Scientist: This site mixes exposed hydrophobic side chains with charged ones, across helices and loops. How does a binder cover the greasy parts while satisfying the polar groups beside them? The target is the tyrosine-protein phosphatase domain of MAP kinase phosphatase with leucine-rich repeats protein 2, from Dictyostelium discoideum.

The target sequence is: VPDLIIDKLYLGCRECAMNKSWLKDNNVTHILTVANFKPLYPDLFKYLIINIEDVDEANIYQHFKEMNAFIDEGREKGGVLIHCRAGVSRSASATMAFIMMKNSLKFQEAFDITIKGRPRIYPNIGFINQLKKFEKDLFK

The starting 92-residue minibinder is: MKLEIVKFKSEYKGEKFGNLFVFDEEEGLLFGVQIEGIEHFEKFVSELKEKIKGVKSKEEVYEAVRKVFEENPEFLEYVDPKDYKRIRKILN

This is the structural model for those sequences.
Amino acid sequence: VPDLIIDKLYLGCRECAMNKSWLKDNNVTHILTVANFKPLYPDLFKYLIINIEDVDEANIYQHFKEMNAFIDEGREKGGVLIHCRAGVSRSASATMAFIMMKNSLKFQEAFDITIKGRPRIYPNIGFINQLKKFEKDLFK
Amino acid sequence: MKLEIVKFKSEYKGEKFGNLFVFDEEEGLLFGVQIEGIEHFEKFVSELKEKIKGVKSKEEVYEAVRKVFEENPEFLEYVDPKDYKRIRKILN
Repeated sequence: VPDLIIDKLYLGCRECAMNKSWLKDNNVTHILTVANFKPLYPDLFKYLIINIEDVDEANIYQHFKEMNAFIDEGREKGGVLIHCRAGVSRSASATMAFIMMKNSLKFQEAFDITIKGRPRIYPNIGFINQLKKFEKDLFK
Repeated sequence: MKLEIVKFKSEYKGEKFGNLFVFDEEEGLLFGVQIEGIEHFEKFVSELKEKIKGVKSKEEVYEAVRKVFEENPEFLEYVDPKDYKRIRKILN
């Protein structure tokens, strides 16, 4: 079951993205997939696919602005599911970057909010470093 | 050298975890670890903070981390597996 992180924003695993009835019942309109998965229900939901691996060397930073715009749009129209395979690293990083930008929060505050909603998150160290880089961009 | 230590706690399937990251203003992330058990985590934080006082380089940060594990080898039993590779490099 997807975890509610902030209003109209859900974080989950691949199985969460497969649960069509739950997504419809909770007014999800947009699905951000941070993995190499094809859209399962393209007639029902708007998708953005960011194809990166959960490895320290993957460049998630270059995608933060595009993902943030998609998440913003989805939250205005209904709700957003952000997911990857396990819902602990790639999608968690995307969620944190959005919270940092949208709420003008520093890394630790965004992490605290996200982990409260989904306690199992632990982004890889490369993504942690890239989130801190994004923080510097936002608060320079 | 200006270090920032970020810590926060989490819970998963009834298990509690402590998370710690050490950042340098110019070098970025120097060390990160997730430790199972709040008491284990708090002891780890206490040991690291004591040994990291006054360090002037990232090599001294790594040496402080190494000493924490050398003096408290049981911490390795509580470290998240995702962190093993980086910690093993520090320990040689």

Colleague: It has to match both shape and chemistry, because burying a polar group without a partner is costly. All the structures and binding outcomes here come from computed models, not measurements.

Scientist: Binder Val6 rests against target Phe107 and Gln108. Is Val6→Glu likely to hurt the interaction?

Colleague: Yes, it is predicted to hurt. The mutant has no reliable pose, so I can only suspect that a charge fits poorly beside the target's aromatic ring.

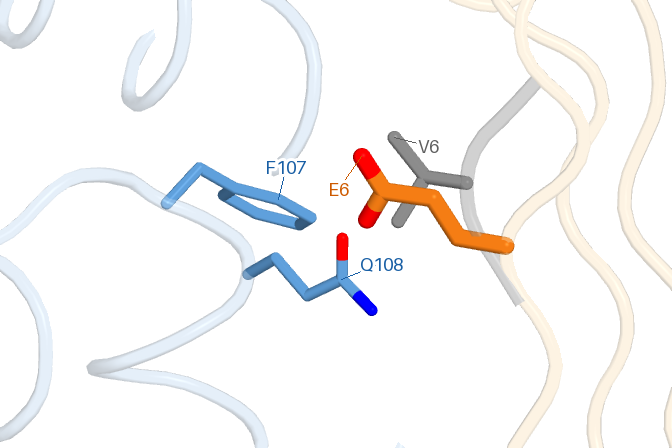
Val6→Glu, with the old side chain gray, the new one orange, and target Phe107 and Gln108 blue. Here and below, any dashes link polar atoms that lie close in one sampled model; the text goes by what most predictions agree on, which may be fewer bonds.

Scientist: Binder Gln34 touches target Tyr122 and hydrogen-bonds to it through its own backbone. After Gln34→Arg, does binding go down?

Colleague: No, predicted binding goes up sharply, and this becomes the running best. Arg34 lies against target Tyr122 and hydrogen-bonds to the backbone of target Ile121, while binder Phe17 reaches target Ile115. Arginine's long reach and hydrogen-bond donors plausibly outweigh the losses, which include binder Arg86's salt bridge to target Asp56.

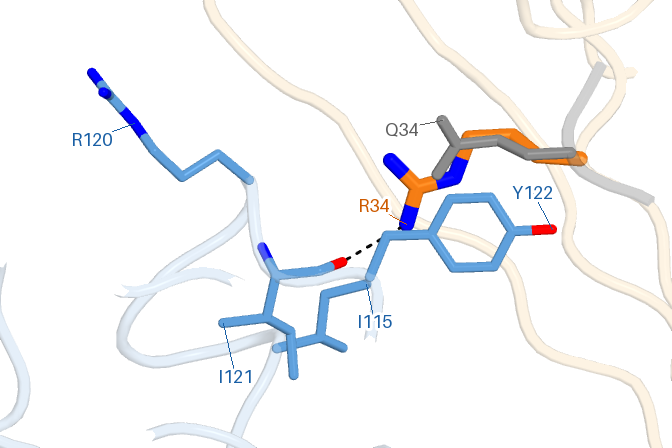
Gln34→Arg near target Arg120, Ile121 and Tyr122.

Scientist: Binder Glu11 grazes target Pro119, and binder Phe23 nestles against target Phe107, Ile128 and Lys132. Do Glu11→Lys and Phe23→Trp make a weaker binder?

Colleague: Yes, much weaker in the prediction. Both new residues keep those partners, but binder Val6 loses target Phe107. The larger ring may disturb nearby packing, though this pair cannot separate the changes.

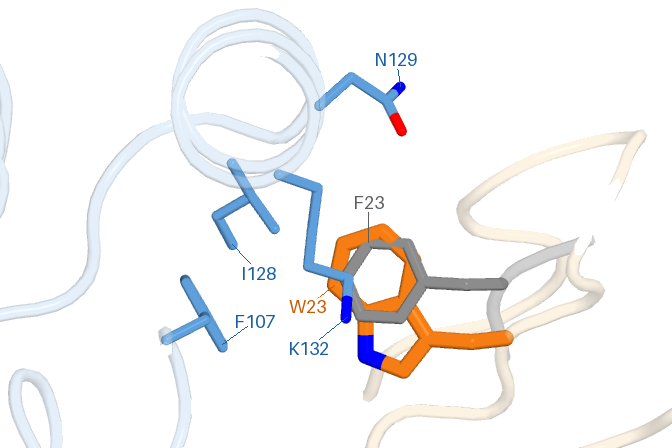
Phe23→Trp near target Phe107, Ile128 and Lys132.

Scientist: Glu47, in the binder's first helix, has no lasting target contact. After Glu47→Leu, how well does it bind?

Colleague: About as well as before, by prediction. Leucine also stays clear of the target, which probably explains it. The running best keeps Glu47.

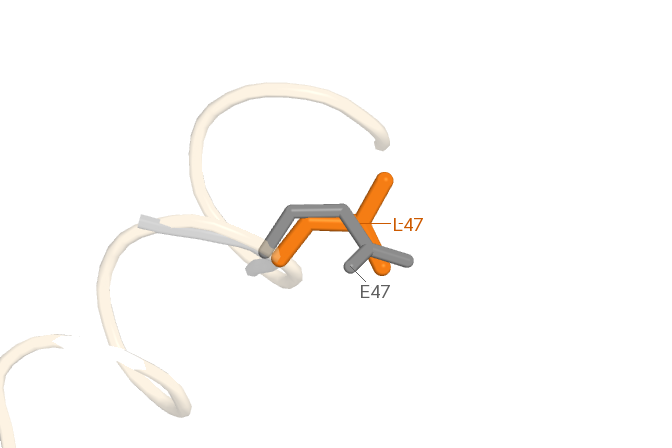
Glu47→Leu, with no target residue close enough to draw.

Scientist: Binder Glu4 forms a salt bridge with target Lys132, which binder Phe23 also touches. Are Glu4→Asp and Phe23→Leu likely to hurt?

Colleague: Yes, the predicted harm is large. Asp4 loses the bridge and only brushes target Gln108, while Leu23 retains just target Lys132. Binder Val6 and Lys7 lose contacts too. Both replacements may be too short.

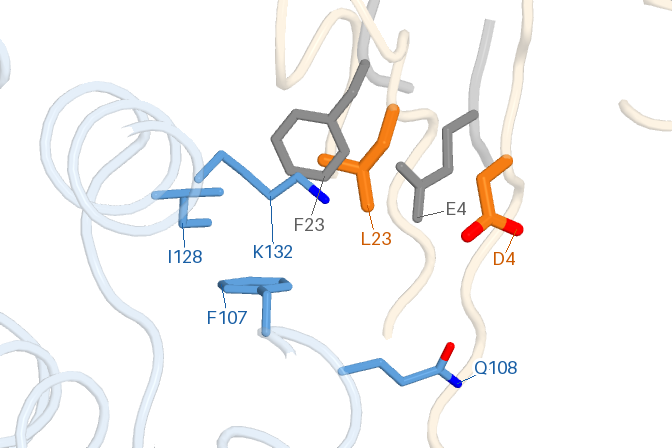
Glu4→Asp and Phe23→Leu near target Phe107, Gln108, Ile128 and Lys132.

Scientist: Binder Tyr12 lies against target Pro119 and Arg120, hydrogen-bonding to the latter. With Tyr12→Gln, plus Glu4→Tyr at the salt bridge, does binding go down?

Colleague: Yes, modelled binding falls. Tyr4 offers target Lys132 a hydrogen bond instead, and Gln12 merely skims target Lys116 and Pro119. Other contacts come and go, but losing the charge pair, the ring packing or both is a reasonable explanation.

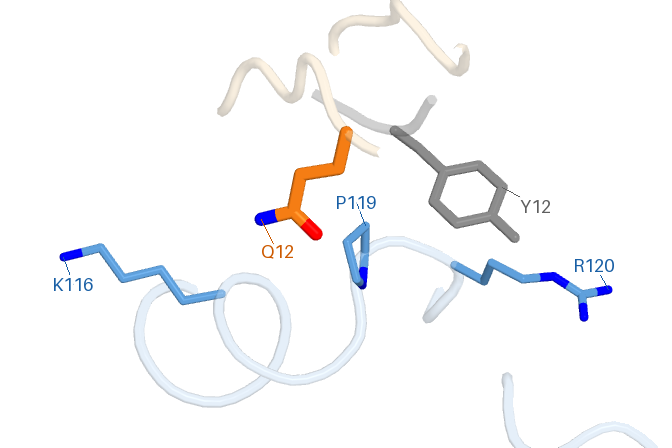
Tyr12→Gln near target Lys116, Pro119 and Arg120.

Scientist: The backbone of binder Lys7 hydrogen-bonds to target Gln108. Does Lys7→Gln make a weaker binder?

Colleague: Not weaker, just about equivalent in the model. The bond persists, presumably because it needs no particular side chain. Lys7 stays.

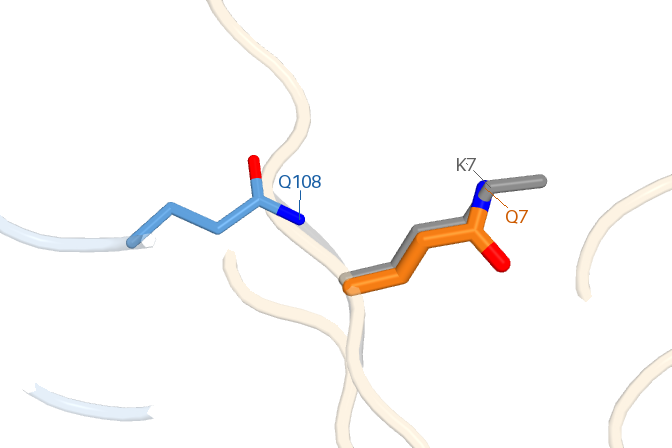
Lys7→Gln near target Gln108.

Scientist: Binder Arg34 engages target Tyr122 and the Ile121 backbone. After Arg34→Glu, how well does it bind?

Colleague: Far less well, the prediction says, and no dependable pose emerges. Glutamate cannot donate a side-chain hydrogen bond to a backbone carbonyl as arginine can, which may be the reason.

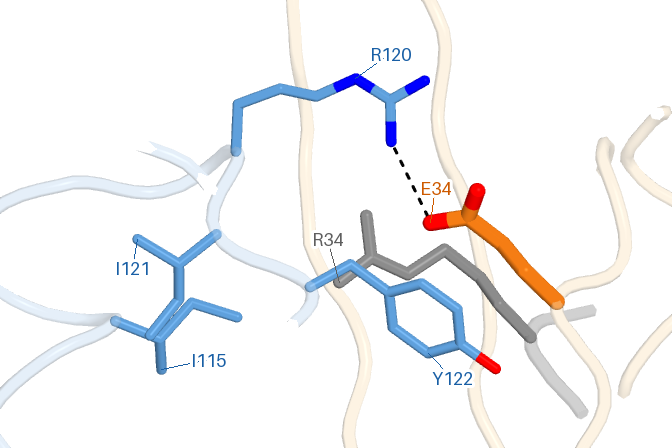
Arg34→Glu near target Arg120, Ile121 and Tyr122.

Scientist: Binder Leu29 sits in a loop against target Ile125, Ile128 and Asn129, with its backbone bonded to Asn129. Is Leu29→Arg, together with Phe23→Leu on the adjoining patch, likely to hurt?

Colleague: Yes, it is expected to hurt badly. The model cannot place this mutant with confidence. Shrinking one hydrophobic side chain and charging another could leave the target's greasy surface poorly covered.

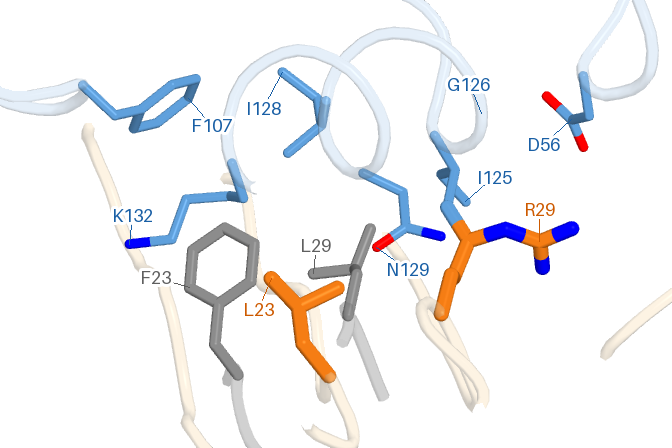
Leu29→Arg and Phe23→Leu near target Phe107, Ile125, Ile128 and Asn129.

Scientist: With Phe23→Trp alone, at the contact with target Phe107, Ile128 and Lys132, does binding go down?

Colleague: Yes, computed binding drops steeply. Trp23 keeps those neighbours, but binder Val6 again loses target Phe107. So tryptophan does harm without the change at binder position 11, perhaps by wedging the surfaces apart.

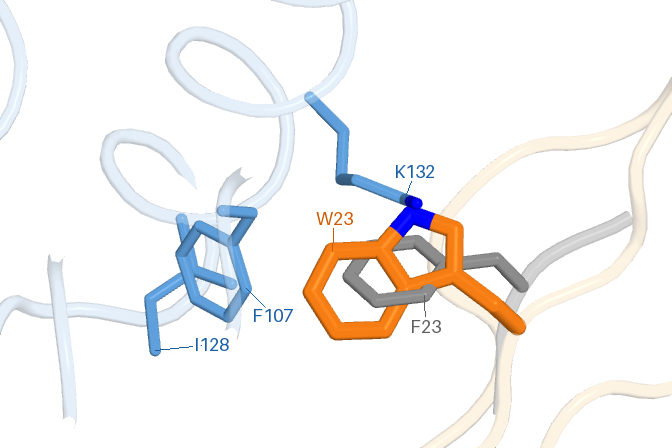
Phe23→Trp beside target Phe107, Ile128 and Lys132.

Scientist: Binder Phe8 touches target Phe111 and Asp112, and binder Phe21 touches target Phe107, Phe111, Tyr122 and Ile128. Do Phe8→Ile and Phe21→Leu make a weaker binder?

Colleague: No, it is predicted to be stronger, and both changes join Arg34 in the running best. Ile8 meets target Phe111 and Ile115, while Leu21 keeps target Phe107 and Ile128. Smaller aliphatic groups may seat better, even though binder Val6 leaves target Phe107 and binder Arg34 nears the like charge of target Arg120. Neither change can take the credit alone.

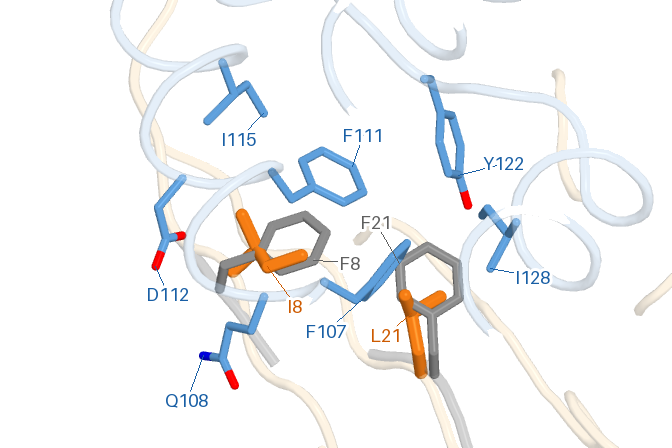
Phe8→Ile and Phe21→Leu near target Phe107, Phe111, Ile115 and Ile128.

Scientist: Binder Phe23 still covers target Phe107, Ile128 and Lys132. After Phe23→Leu alone, how well does it bind?

Colleague: Much less well, as modelled. Leu23 reaches only target Lys132, and binder Phe17 picks up target Pro119. Leucine seems too small to span the hydrophobic patch, where tryptophan seems too large.

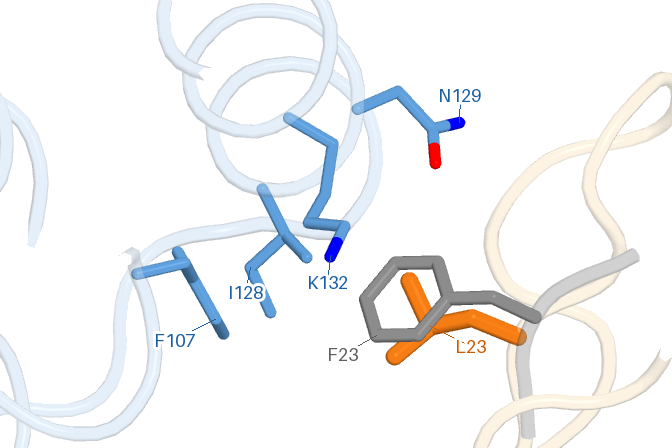
Phe23→Leu near target Phe107, Ile128 and Lys132.

Scientist: Binder Val6 now touches only target Gln108. Is Val6→Glu likely to hurt in this setting?

Colleague: Yes, a large loss is predicted. Glu6 keeps that contact and even gains a salt bridge to target Lys132, but binder Ile8 loses target Ile115. The bridge may not repay the lost packing and the cost of stripping water from a carboxylate.

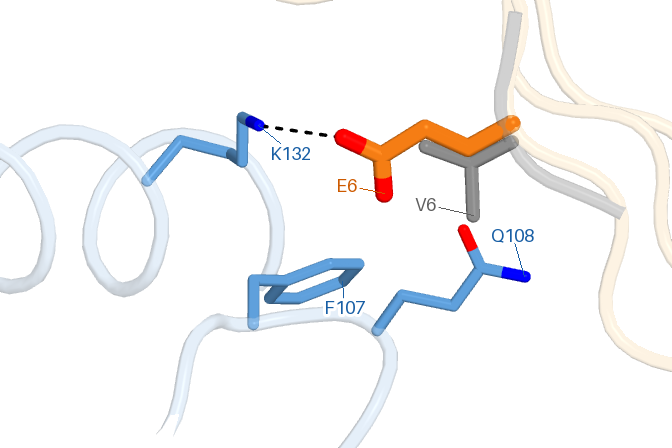
Val6→Glu near target Phe107, Gln108 and Lys132.

Scientist: Binder Ile8 presses on target Phe111 and Ile115, and binder Asn19 grazes target Ile115 and Tyr122. After Ile8→Phe and Asn19→Val, does binding go down?

Colleague: Yes, predicted binding goes far down. With no trustworthy pose, contacts cannot explain it or show which change is responsible.

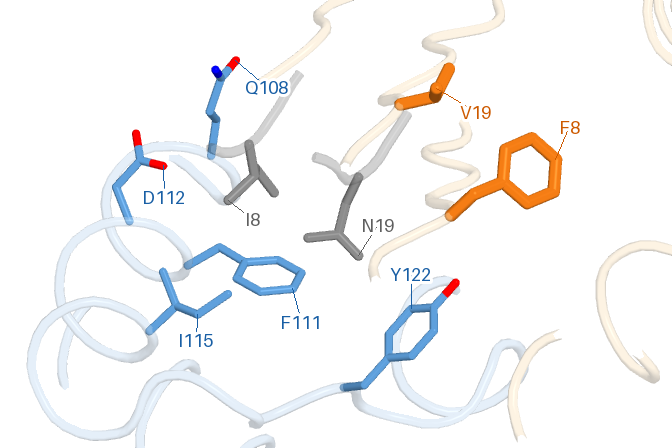
Ile8→Phe and Asn19→Val, overlaid on the earlier design's pose, near target Phe111, Ile115 and Tyr122.

Scientist: Take Ile8→Phe at that same contact, with Val6→Glu beside target Gln108. Is that a weaker binder?

Colleague: Yes, it is expected to be far weaker, and its placement is uncertain. Glu6 alone gives a large loss, so this says little about Phe8.

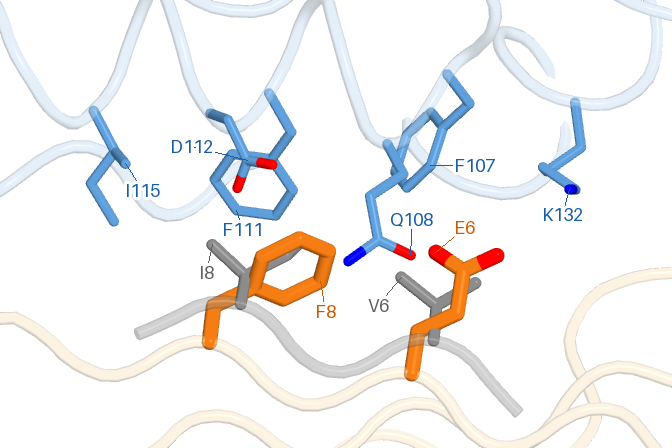
Ile8→Phe and Val6→Glu near target Phe107, Gln108, Phe111 and Ile115.

Scientist: After Ile8→Leu, again facing target Phe111 and Ile115, how well does it bind?

Colleague: Less well, according to the model. Leu8 keeps target Phe111 but trades Ile115 for Asp112, matching the partners of Phe8 just before it became isoleucine. Branching close to the backbone may steer isoleucine toward the more hydrophobic neighbour.

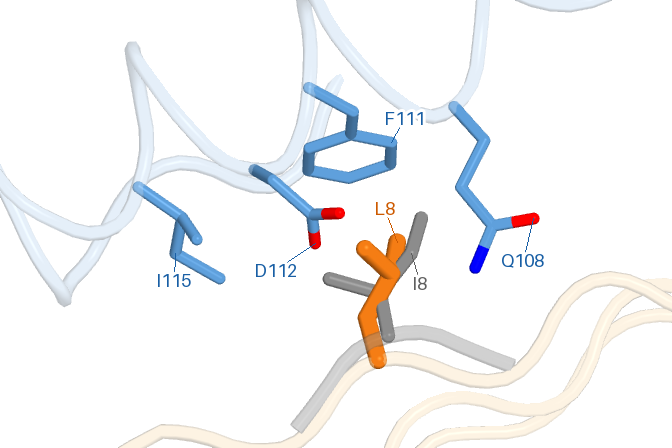
Ile8→Leu near target Phe111, Asp112 and Ile115.

Scientist: Binder Glu4 pairs with target Lys132, and the backbone of binder Glu25 hydrogen-bonds to target Lys136. Are Glu4→Ala and Glu25→Lys likely to hurt?

Colleague: Yes, severely, in the prediction. Ala4 makes no steady contact, Lys25 hardly reaches target Lys136, and binder Phe23 loses target Phe107. The target's lysines probably favor acidic neighbours, though the two effects are not separated.

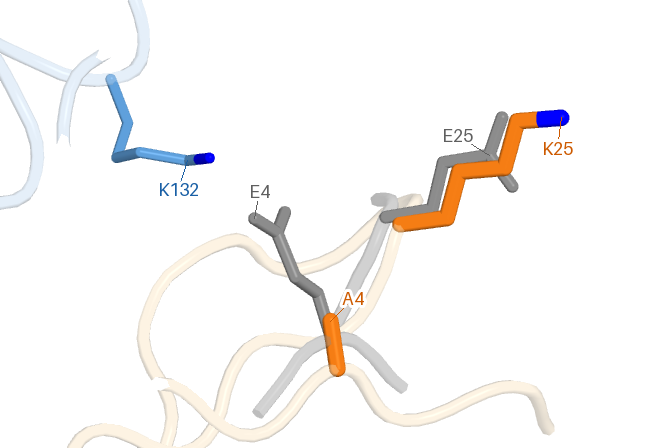
Glu4→Ala and Glu25→Lys, shown with target Lys132.

Scientist: Binder Leu29 touches target Ile125 and bonds through its backbone to target Asn129. Binder Lys82 lies against target Tyr122 and bonds to that residue's backbone. After Leu29→Pro and Lys82→Arg, does binding go down?

Colleague: Yes, computed binding falls a long way. Pro29 touches both partners but loses the hydrogen bond, plausibly because proline lacks a backbone NH. Arg82 stays against target Tyr122 but bonds to the backbone of target Arg120 instead. Among other shifts, binder Tyr12 loses target Arg120 and binder Glu25 loses target Lys136. Either change could be responsible.

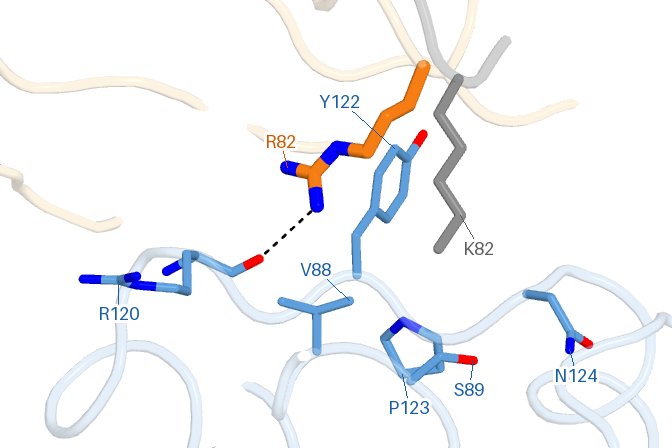
Lys82→Arg near target Arg120, Tyr122, Pro123 and Asn124.

Scientist: Which design is best overall?

Colleague: The one carrying Gln34→Arg, Phe8→Ile and Phe21→Leu. It is predicted to bind far better than the start, with a confidently modelled interface.

Its sequence is: MKLEIVKIKSEYKGEKFGNLLVFDEEEGLLFGVRIEGIEHFEKFVSELKEKIKGVKSKEEVYEAVRKVFEENPEFLEYVDPKDYKRIRKILN

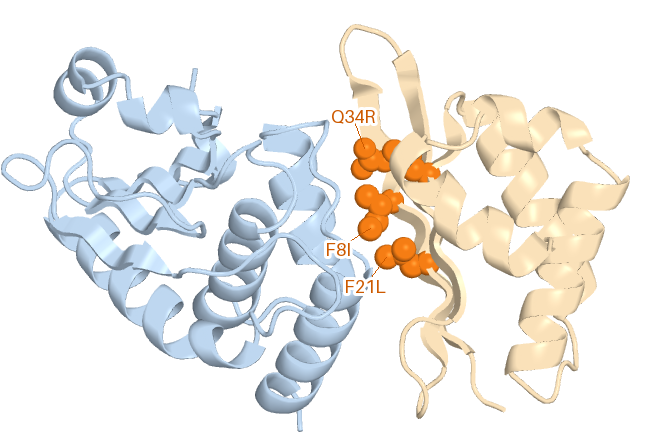
The final complex, with the target pale blue, the binder pale orange, and side chains that differ from the start as orange spheres.

Scientist: So what does this target want from a binder?

Colleague: The predictions favor closely fitted hydrophobic side chains on the binder's strands. Phe23 and Leu21 cover target Phe107 and Ile128, and Ile8, favored alongside Leu21, covers target Phe111 and Ile115. They also favor arginine at binder position 34, bonding to the target's Ile121 backbone and joining binder Lys82 and Asp83 around target Tyr122.

At the edges, they support keeping binder Glu4 and Glu25 by target Lys132 and Lys136, binder Tyr12 on target Pro119 and Arg120, and binder Leu29 by target Ile125 and Asn129, though that evidence comes from paired changes. On the binder, they disfavor glutamate at 6 or 34, leucine at 8, and either leucine or tryptophan at 23. On the hydrophobic patch, shape appears to count for more than added bulk or an extra salt bridge.